# Nanobody design against an IS200-like transposase domain

The target is a transposase IS200-like domain-containing protein.

Target sequence: MEYTSNHNIVYSCKYHVVWCPKYRRRVLTSEVEERLQAILREVAEERQADIIELEVMPDHVHLLVEVDPQFGIHRLVRLMKGRSSHHLREEFPWLKKRLPTLWTNSYFVSTVGGAPLAVIKQYIENQKNV

Starting nanobody, numbered sequentially along the chain: QVQLQESGGGLVQAGGSLRLSCAASERPDSIFNVGWFRQAPGREREFLAQILFVIDRTYYAESVKDRTTISRDNAKNTVYLEMNNLNADDTGIYFCAATLADDPRGGSEFGYWGQGTQVTVSS

Here is the predicted structure of the unmutated complex.
């Protein structure tokens, strides 16, 4: 029996996501920050993801987002990072001079409660085999 | 690329505490996060705690949060796991794992693992 809410074995659709600029440079300020927030909200709307919290700090992005667990939080994050990198570097050319890429390759994703997503993914796979 | 080495395992008495170390070969600024896991015989690997270096934030598994602390010492390039009030169910191999900021694979998975250190809790 599968559950989709706060019951027995429920993968909440809420994900805690963190990523940062290359070298953790403090470039997410002023007009860059404002534009970044707009781009991220646009991507979320297109994918029907619900941004619960979005906090852009000068050196990192902190996102709490709800999305269908079968759709893929990783796909959403890659799209957000890719589109924002493309548009921000075009709109703010000094970012190209400052950084070879806007973002680091890695990012953090967990469910509410702090467990790494890899642990949760393995648990889901084990349930499918039962 | 990154080498992780756990230490501090061994035999511990029930009710006691453990303090494990994870020494990393890479500088702290190239590490995105470090986590601690354990595996008891015949069981799946279990997440315990992690520390996200970029914002210096810690996360704990619900089952152990009341008696577990993860911390780091950048001068020694080491991450620690402390756990109190041990019992027999805490016996297992403890692993640290890391994600590098610019790992060629990208993503959010722990790509680098230590060899593990055995912890045995005696009554």
């Amino acid at each position: 029996m599968e559950y989709t809410s706060n019951h027995n074995i429920v993968y909440s659709c809420k994900y805690h996501v963190v990523w940062c600029p290359k070298y953790r440079r403090r470039v997410l300020t002023s007009e860059v920050e404002e534009r970044l927030q707009a781009i991220l909200r646009e991507v979320a709307e297109e994918r029907q993801a619900d941004i619960i919290e979005l906090e852009v700090m000068p050196d990192h992005v902190h996102l709490l987002v709800e999305v269908d667990p079968q759709f893929g939080i990783h796909r959403l994050v890659r799209l957000m990072k890719g589109r924002s990198s493309h548009h921000l570097r075009e709109e703010f050319p000094w970012l190209k001079k400052r950084l070879p890429t806007l973002w680091t390759n890695s990012y953090f994703v967990s469910t509410v409660g702090g467990a790494p997503l890899a642990v949760i993914k393995q648990y889901i796979e084990n349930q499918k085999n039962v | 690329q990154v080498q992780l080495q756990e230490s501090g395992g061994g035999l511990v008495q029930a009710g006691g505490s453990l303090r494990l170390s994870c020494a990393a070969s890479e500088r702290p600024d190239s590490i995105f996060n470090v986590g601690w896991f354990r595996q008891a015989p015949g069981r799946e690997r279990e997440f315990l705690a992690q520390i996200l270096f970029v914002i210096d934030r810690t996360y704990y598994a619900e089952s152990v949060k009341d008696r577990t602390t993860i911390s780091r010492d950048n001068a020694k390039n080491t991450v620690y796991l402390e756990m109190n009030n041990l019992n027999a169910d805490d016996t297992g191999i403890y692993f640290c794992a890391a994600t590098l900021a610019d790992d060629p694979r990208g993503g959010s998975e722990f790509g680098y693992w230590g060899q593990g250190t055995q912890v045995t809790v005696s009554s």

All structures here are computed, and whether a change strengthens, weakens or preserves binding is a prediction, not a measurement.

## CDR2 and the flanking loops

The first mutant combines F32T, V54L and S108G, and it is flagged for a probable large loss of affinity. In the starting binder, F32 lies against target Y107 and F108, V54 rests on target R24 with a backbone hydrogen bond, and S108 also meets target Y107. The mutant has no reliable docked structure. Losing the aromatic ring is a plausible cause, but the three replacements cannot be separated.

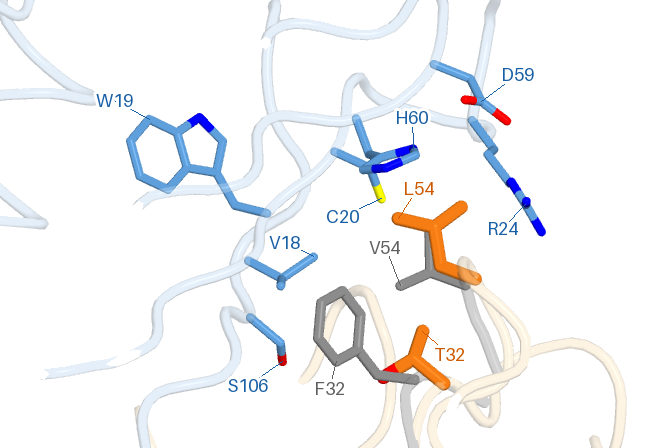
F32T and V54L laid onto the starting pose near target V18, C20, R24 and S106, with old side chains gray, new ones orange and target residues blue. Each close-up shows one of several predicted models, with close polar atoms joined by dashes; only those that persist from model to model count as bonds in the text.

In mutant R57L, predicted binding is preserved. The CDR2 arginine hydrogen-bonds to target H16, whereas leucine makes nonpolar contact with the same histidine. That hydrogen bond therefore seems dispensable, at least when packing takes its place. The starting design remains the current lead.

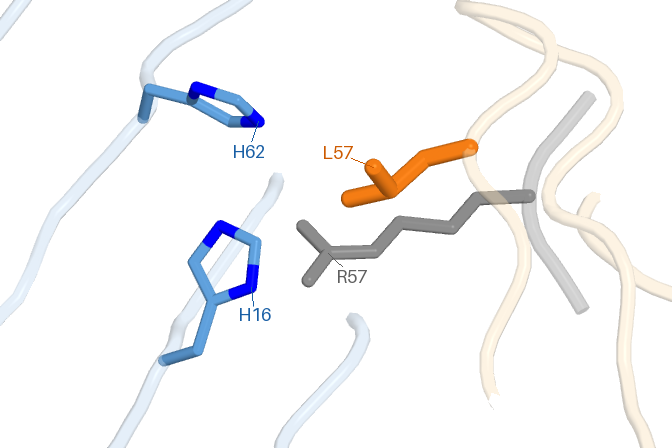
R57L beside target H16 and H62.

What R57K, D102L and S108T produce together is much weaker predicted binding. No dependable pose emerges. The replacements affect the bond from binder R57 to target H16, the salt bridge from binder D102 to target K22, and the contact of binder S108 with target Y107. Since position 57 tolerates leucine, suspicion leans toward CDR3, where L102 cannot pair with a positive charge.

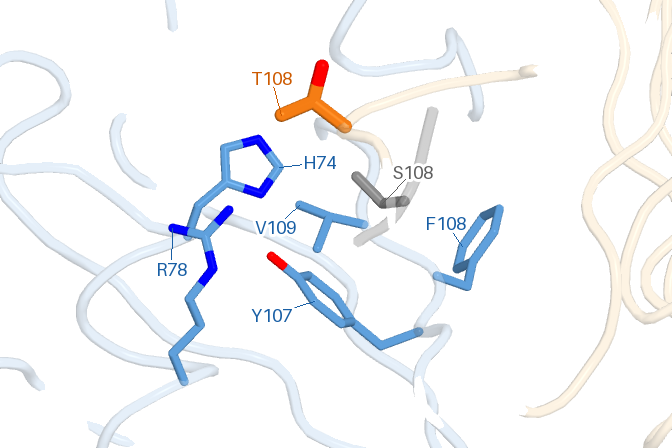
S108T laid onto the starting pose, near target H74, Y107 and F108.

The combination D29Q, I55A and R57L boosts predicted affinity. Binder position 29, previously without a steady partner, now grazes target R24. Alanine at 55 keeps only a trace of the isoleucine's contact with target H60, and L57 exchanges the bond to target H16 for hydrophobic contact with target V18.

Elsewhere, binder E109 reaches target A118, V54 loses its backbone bond to target R24, and D102 keeps its salt bridge to target K22 without the close packing. R57L alone is neutral, so the gain probably involves the other replacements, though the contacts do not show how. This mutant becomes the current lead.

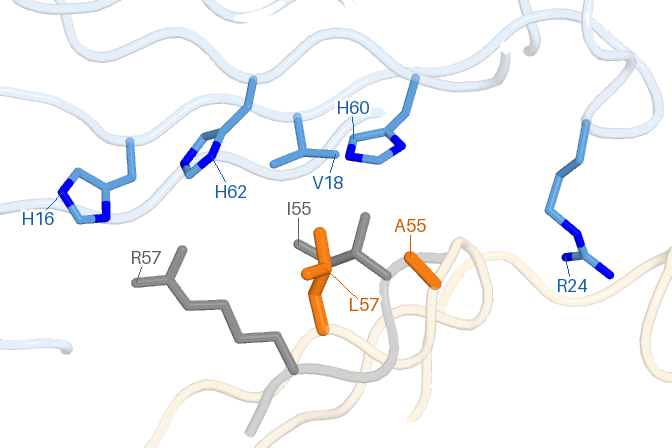
R57L and I55A with target H16, V18, R24, H60 and H62.

## Around target F108 and the adjoining loop

With I31W, Q50E and L100D present, the binder's hold is expected to loosen greatly. In the current lead, the backbones of I31 and L100 bond to target R24 and S106 respectively, and Q50 sits against target F108. The mutant cannot be placed with confidence. A new charge beside a nonpolar ring may be costly, as may the bulk of tryptophan, but neither is tested alone.

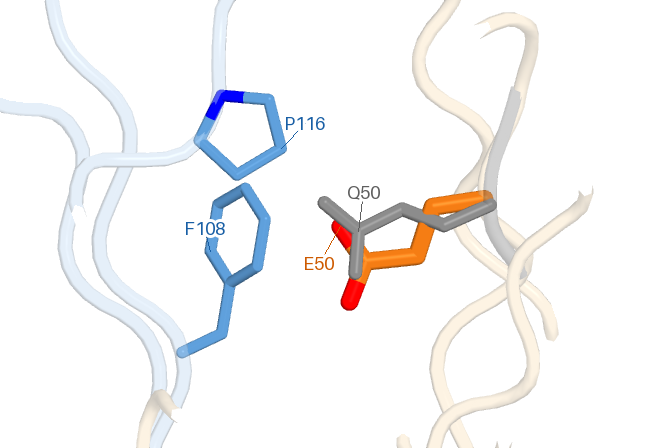
Q50E laid onto the lead's pose, beside target F108 and P116.

The predicted affinity class for T99Q is unaltered. The binder's threonine only brushes target S106, while the longer glutamine settles against it and hydrogen-bonds to the backbone of target Y107. Meanwhile binder E109 leaves target A118. An added hydrogen bond evidently need not bring a net gain, and the replacement is not kept at this stage.

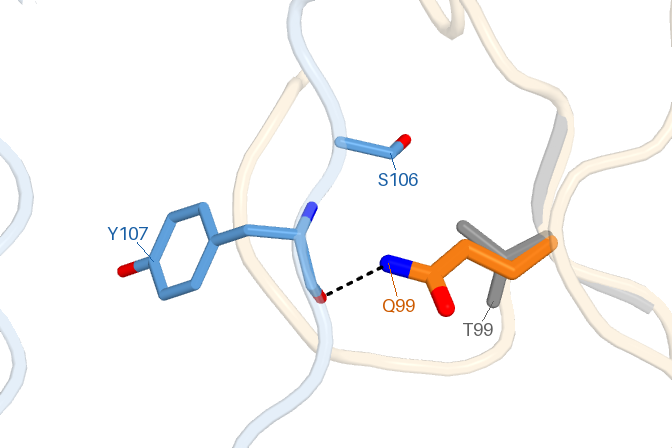
T99Q with target S106 and Y107, the earlier binder overlaid on the new pose.

The trio Q50M, L100K and D102A is flagged for a likely steep fall in affinity. It yields no trustworthy complex. The current lead uses Q50 against target F108, the L100 backbone against target S106, and D102 against target K22. Removing the acid while adding a lysine nearby could turn attraction to K22 into repulsion. This fits the earlier mutant containing D102L, although both carry other replacements.

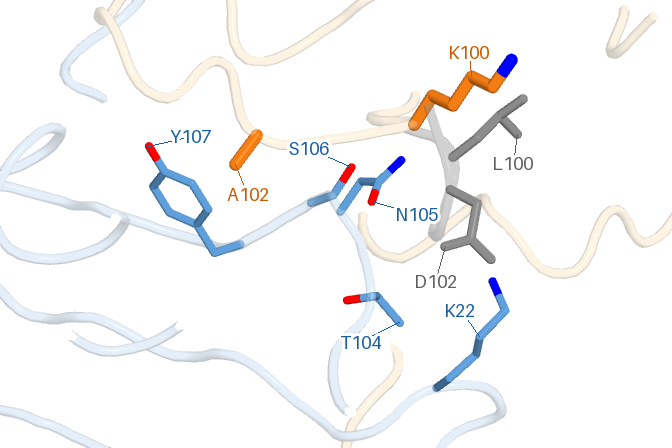
D102A and L100K laid onto the lead's pose, near target K22 and T104 through Y107.

In the mutant with Y59W, D103E and S108D, modelled binding stays about level. Binder W59 retains the tyrosine's contact with target F108 and extends to H16. Binder E103 keeps the bond to target N105, as suits a contact made through the backbone. Binder D108 gives up firm contact with target Y107 for glancing contacts with H74, Y107, F108 and V109, and the link from binder E109 to target A118 disappears. Small gains and losses may cancel, and the current lead stands.

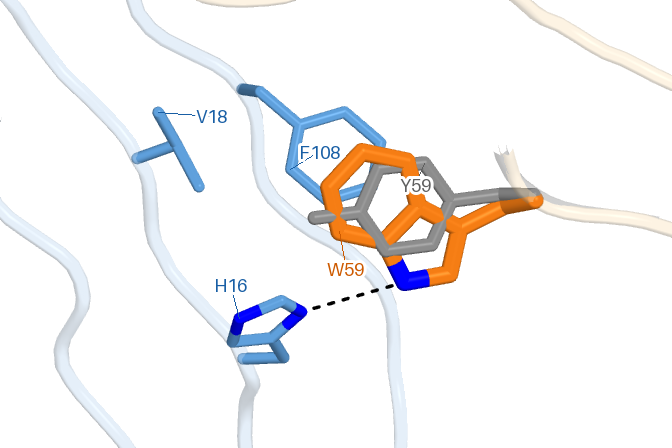
Y59W with target H16, V18 and F108, the earlier binder overlaid on the new pose.

What F32Y, L52M and S108G produce is far weaker computed binding. In the current lead, F32 nestles among target C20, S106, Y107 and F108, L52 covers target V18 and F108, and S108 leans on target Y107. The mutant finds no convincing binding mode. A snug patch might reject even an extra hydroxyl or a more flexible chain. However, S108G also appears in the first mutant and could contribute to both results.

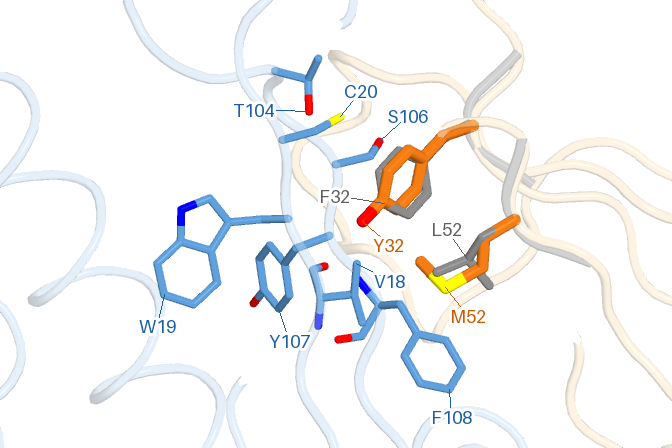
F32Y and L52M laid onto the lead's pose, among target V18, C20, Y107 and F108.

The set F32S, Y59T and D103L severely compromises predicted affinity. Binder F32 and Y59 both contact target F108, and swapping them for small polar residues presumably strips away much of its cover. Binder D103 bonds to target N105 through its backbone, which leucine could in principle still do. With no credible pose, these remain inferences from the current lead.

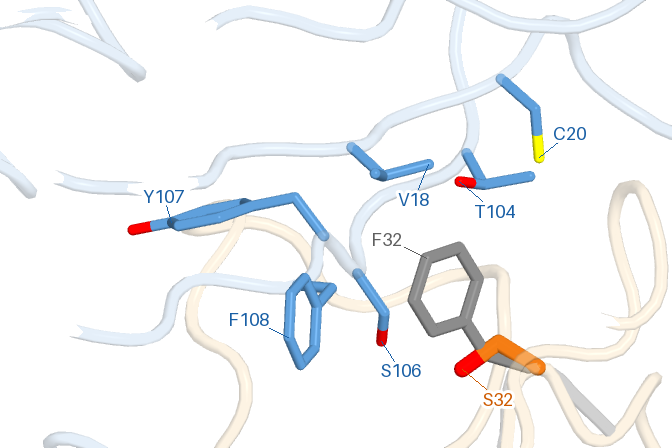
F32S laid onto the lead's pose, near target C20, S106, Y107 and F108.

## The CDR3 backbone

Provided L52F, A101L and G107Y are present, the binder's grip is predicted to slacken sharply. Its placement becomes uncertain. All three replacements add bulk at close contacts: binder L52 meets target V18 and F108, A101 pairs backbone to backbone with target N105 and S106, and G107 does so with target N105 and Y107. Such pairing needs the chains close together, so crowding is a reasonable explanation.

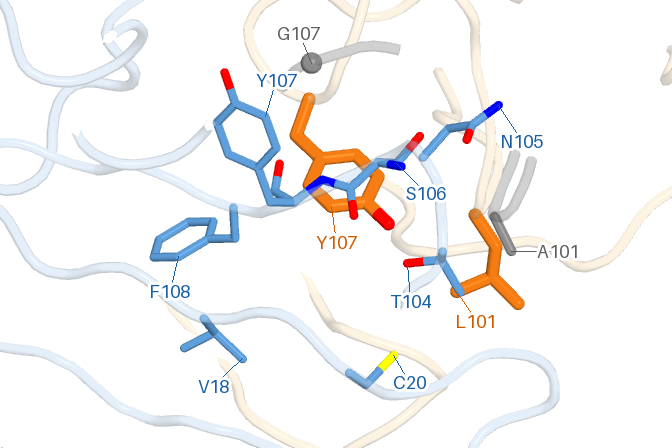
G107Y and A101L laid onto the lead's pose, along target T104 through F108.

The predicted affinity class for A101I is heavily compromised. Like alanine, the binder's isoleucine contacts target T104, but the main-chain pairing with target N105 and S106 gives way to bonds from its backbone to T104 and S106. Binder V54 regains its bond to target R24, and D102 gains contact with target K22 and T104, yet these do not compensate. This single replacement suggests that position 101 needs a small side chain to keep the backbones aligned, which also fits the mutant containing A101L.

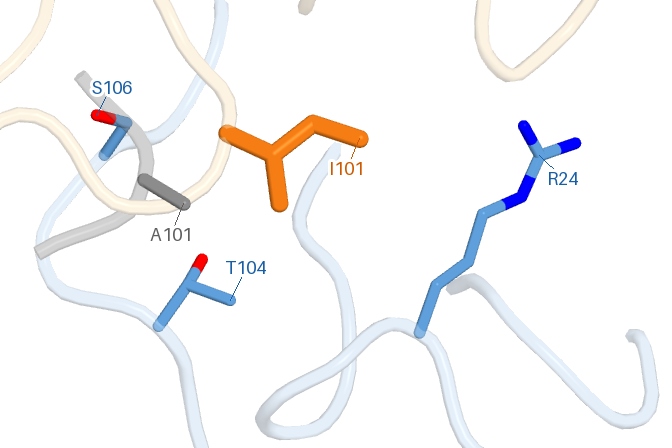
A101I with target R24, T104 and S106.

## CDR1 and its neighbouring loops

N33S is flagged for a predicted gain in affinity. Neither asparagine nor serine at this binder position makes a lasting contact with the target. Binder V54 now reaches target C20, while E109 loses target A118. The effect is probably indirect, perhaps because a smaller residue next to F32 lets the loops settle differently. N33S joins the current lead.

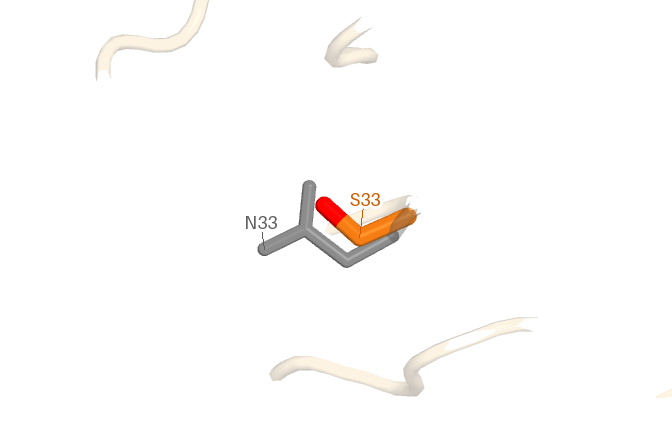
N33S, with no target residue close enough to be drawn.

In the mutant with T99Q, L100P and P104D, predicted binding is enhanced. Binder Q99 again lies against target S106 and bonds to the Y107 backbone. Binder P100 keeps the leucine's backbone bond to target S106, and D104 lightly touches target N105, which the proline did not steadily reach. Binder L57 loses target V18, and A101 loses its pairing with target S106 while keeping N105.

Proline at 100 may stiffen CDR3 in a useful shape. T99Q alone is neutral in the earlier lead, but no replacement can be singled out here. All three enter the current lead.

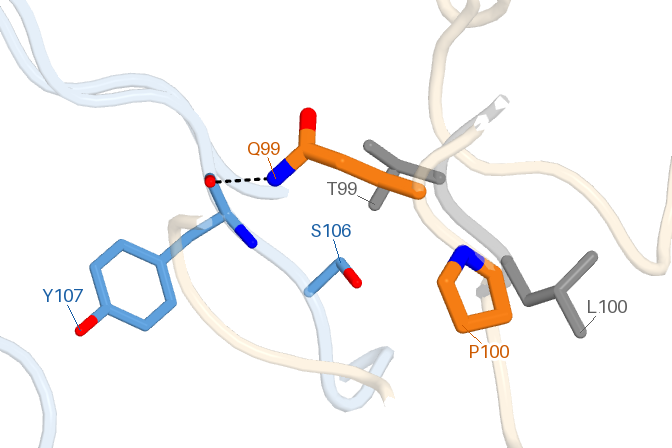
T99Q and L100P beside target S106 and Y107.

What F32L, F53D and Y59L produce is much weaker predicted binding. Binder L32 keeps target S106, Y107 and F108 but no longer reaches C20. Binder L59 keeps target F108 and trades H16 for S110. Binder D53 forms a salt bridge with target R24, which the phenylalanine only skimmed.

Binder Q29 also gains target R24, L57 gains target H16 and F108, and R72 is no longer close to the like-charged target R24. However, binder V54 loses target D59, and A101 loses its pairing with target N105. Better electrostatics apparently cannot offset the smaller nonpolar side chains and disturbed backbone pairing, so the current lead stays.

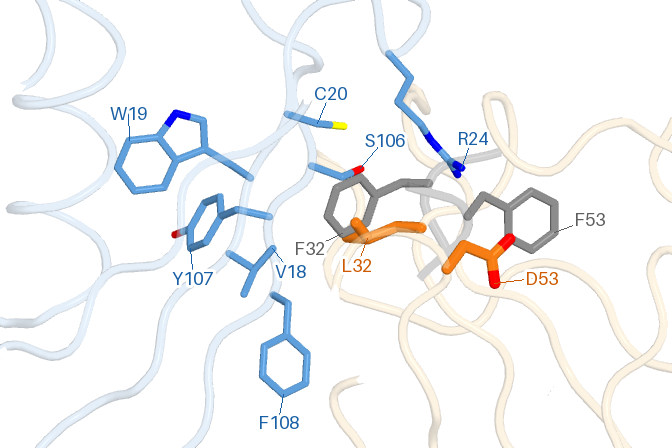
F32L and F53D with target C20, R24, S106, Y107 and F108.

The combination I31F, L52H and G106Y greatly compromises predicted affinity. No well-defined complex results. In the current lead, the I31 backbone bonds to target R24, L52 covers target V18 and F108, and G106 passes lightly over target N105 and S106. Histidine brings polarity into a hydrophobic contact, and the other new rings may crowd their loops. Any of these could be responsible.

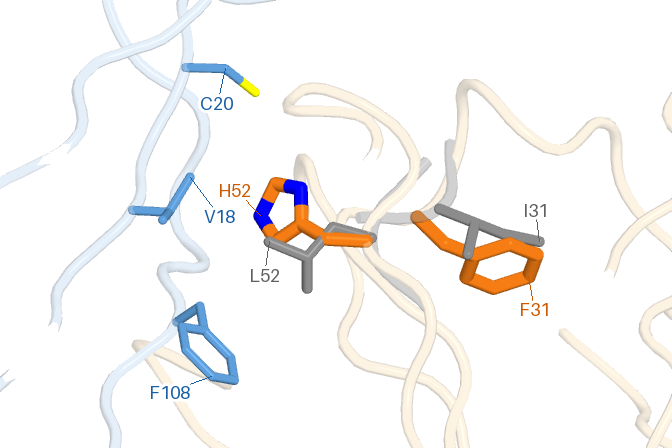
L52H and I31F laid onto the lead's pose, near target V18, C20 and F108.

## The whole interface

The best design carries D29Q, N33S, I55A, R57L, T99Q, L100P and P104D. It is predicted to bind far better than the starting nanobody, with a confidently modelled interface.

Final sequence: QVQLQESGGGLVQAGGSLRLSCAASERPQSIFSVGWFRQAPGREREFLAQILFVADLTYYAESVKDRTTISRDNAKNTVYLEMNNLNADDTGIYFCAAQPADDDRGGSEFGYWGQGTQVTVSS

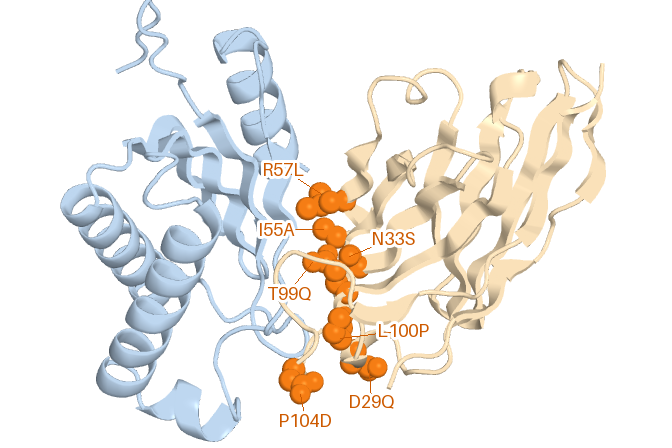
The final complex, with the target pale blue, the binder pale orange and side chains that differ from the start as orange spheres.

The predictions favor a binder that covers the target's exposed strands, especially F108 and V18, with largely nonpolar surfaces. That means phenylalanine at binder position 32, leucine at 52 and an aromatic ring at 59, with Q50 alongside and V54 against target C20, R24, D59 and H60. Every mutant altering 32 or 52 fares much worse, although always with other replacements present.

They also favor a CDR3 that hydrogen-bonds closely along target N105 to Y107, with small residues at binder positions 101 and 107, and accommodate Q99 and P100. Binder D102 supplies the acid for target K22, and S108 bonds to target H74. Target R24 is held by the backbones of binder P28 and I31, despite the positive binder R72 nearby. Just outside the contacts, serine is preferred to asparagine at binder position 33.

The clearest thing to avoid is bulk at binder position 101. Combined replacements also argue against removing the acid at 102, placing charge at 100, or giving up aromatic packing, even when a new salt bridge comes with it.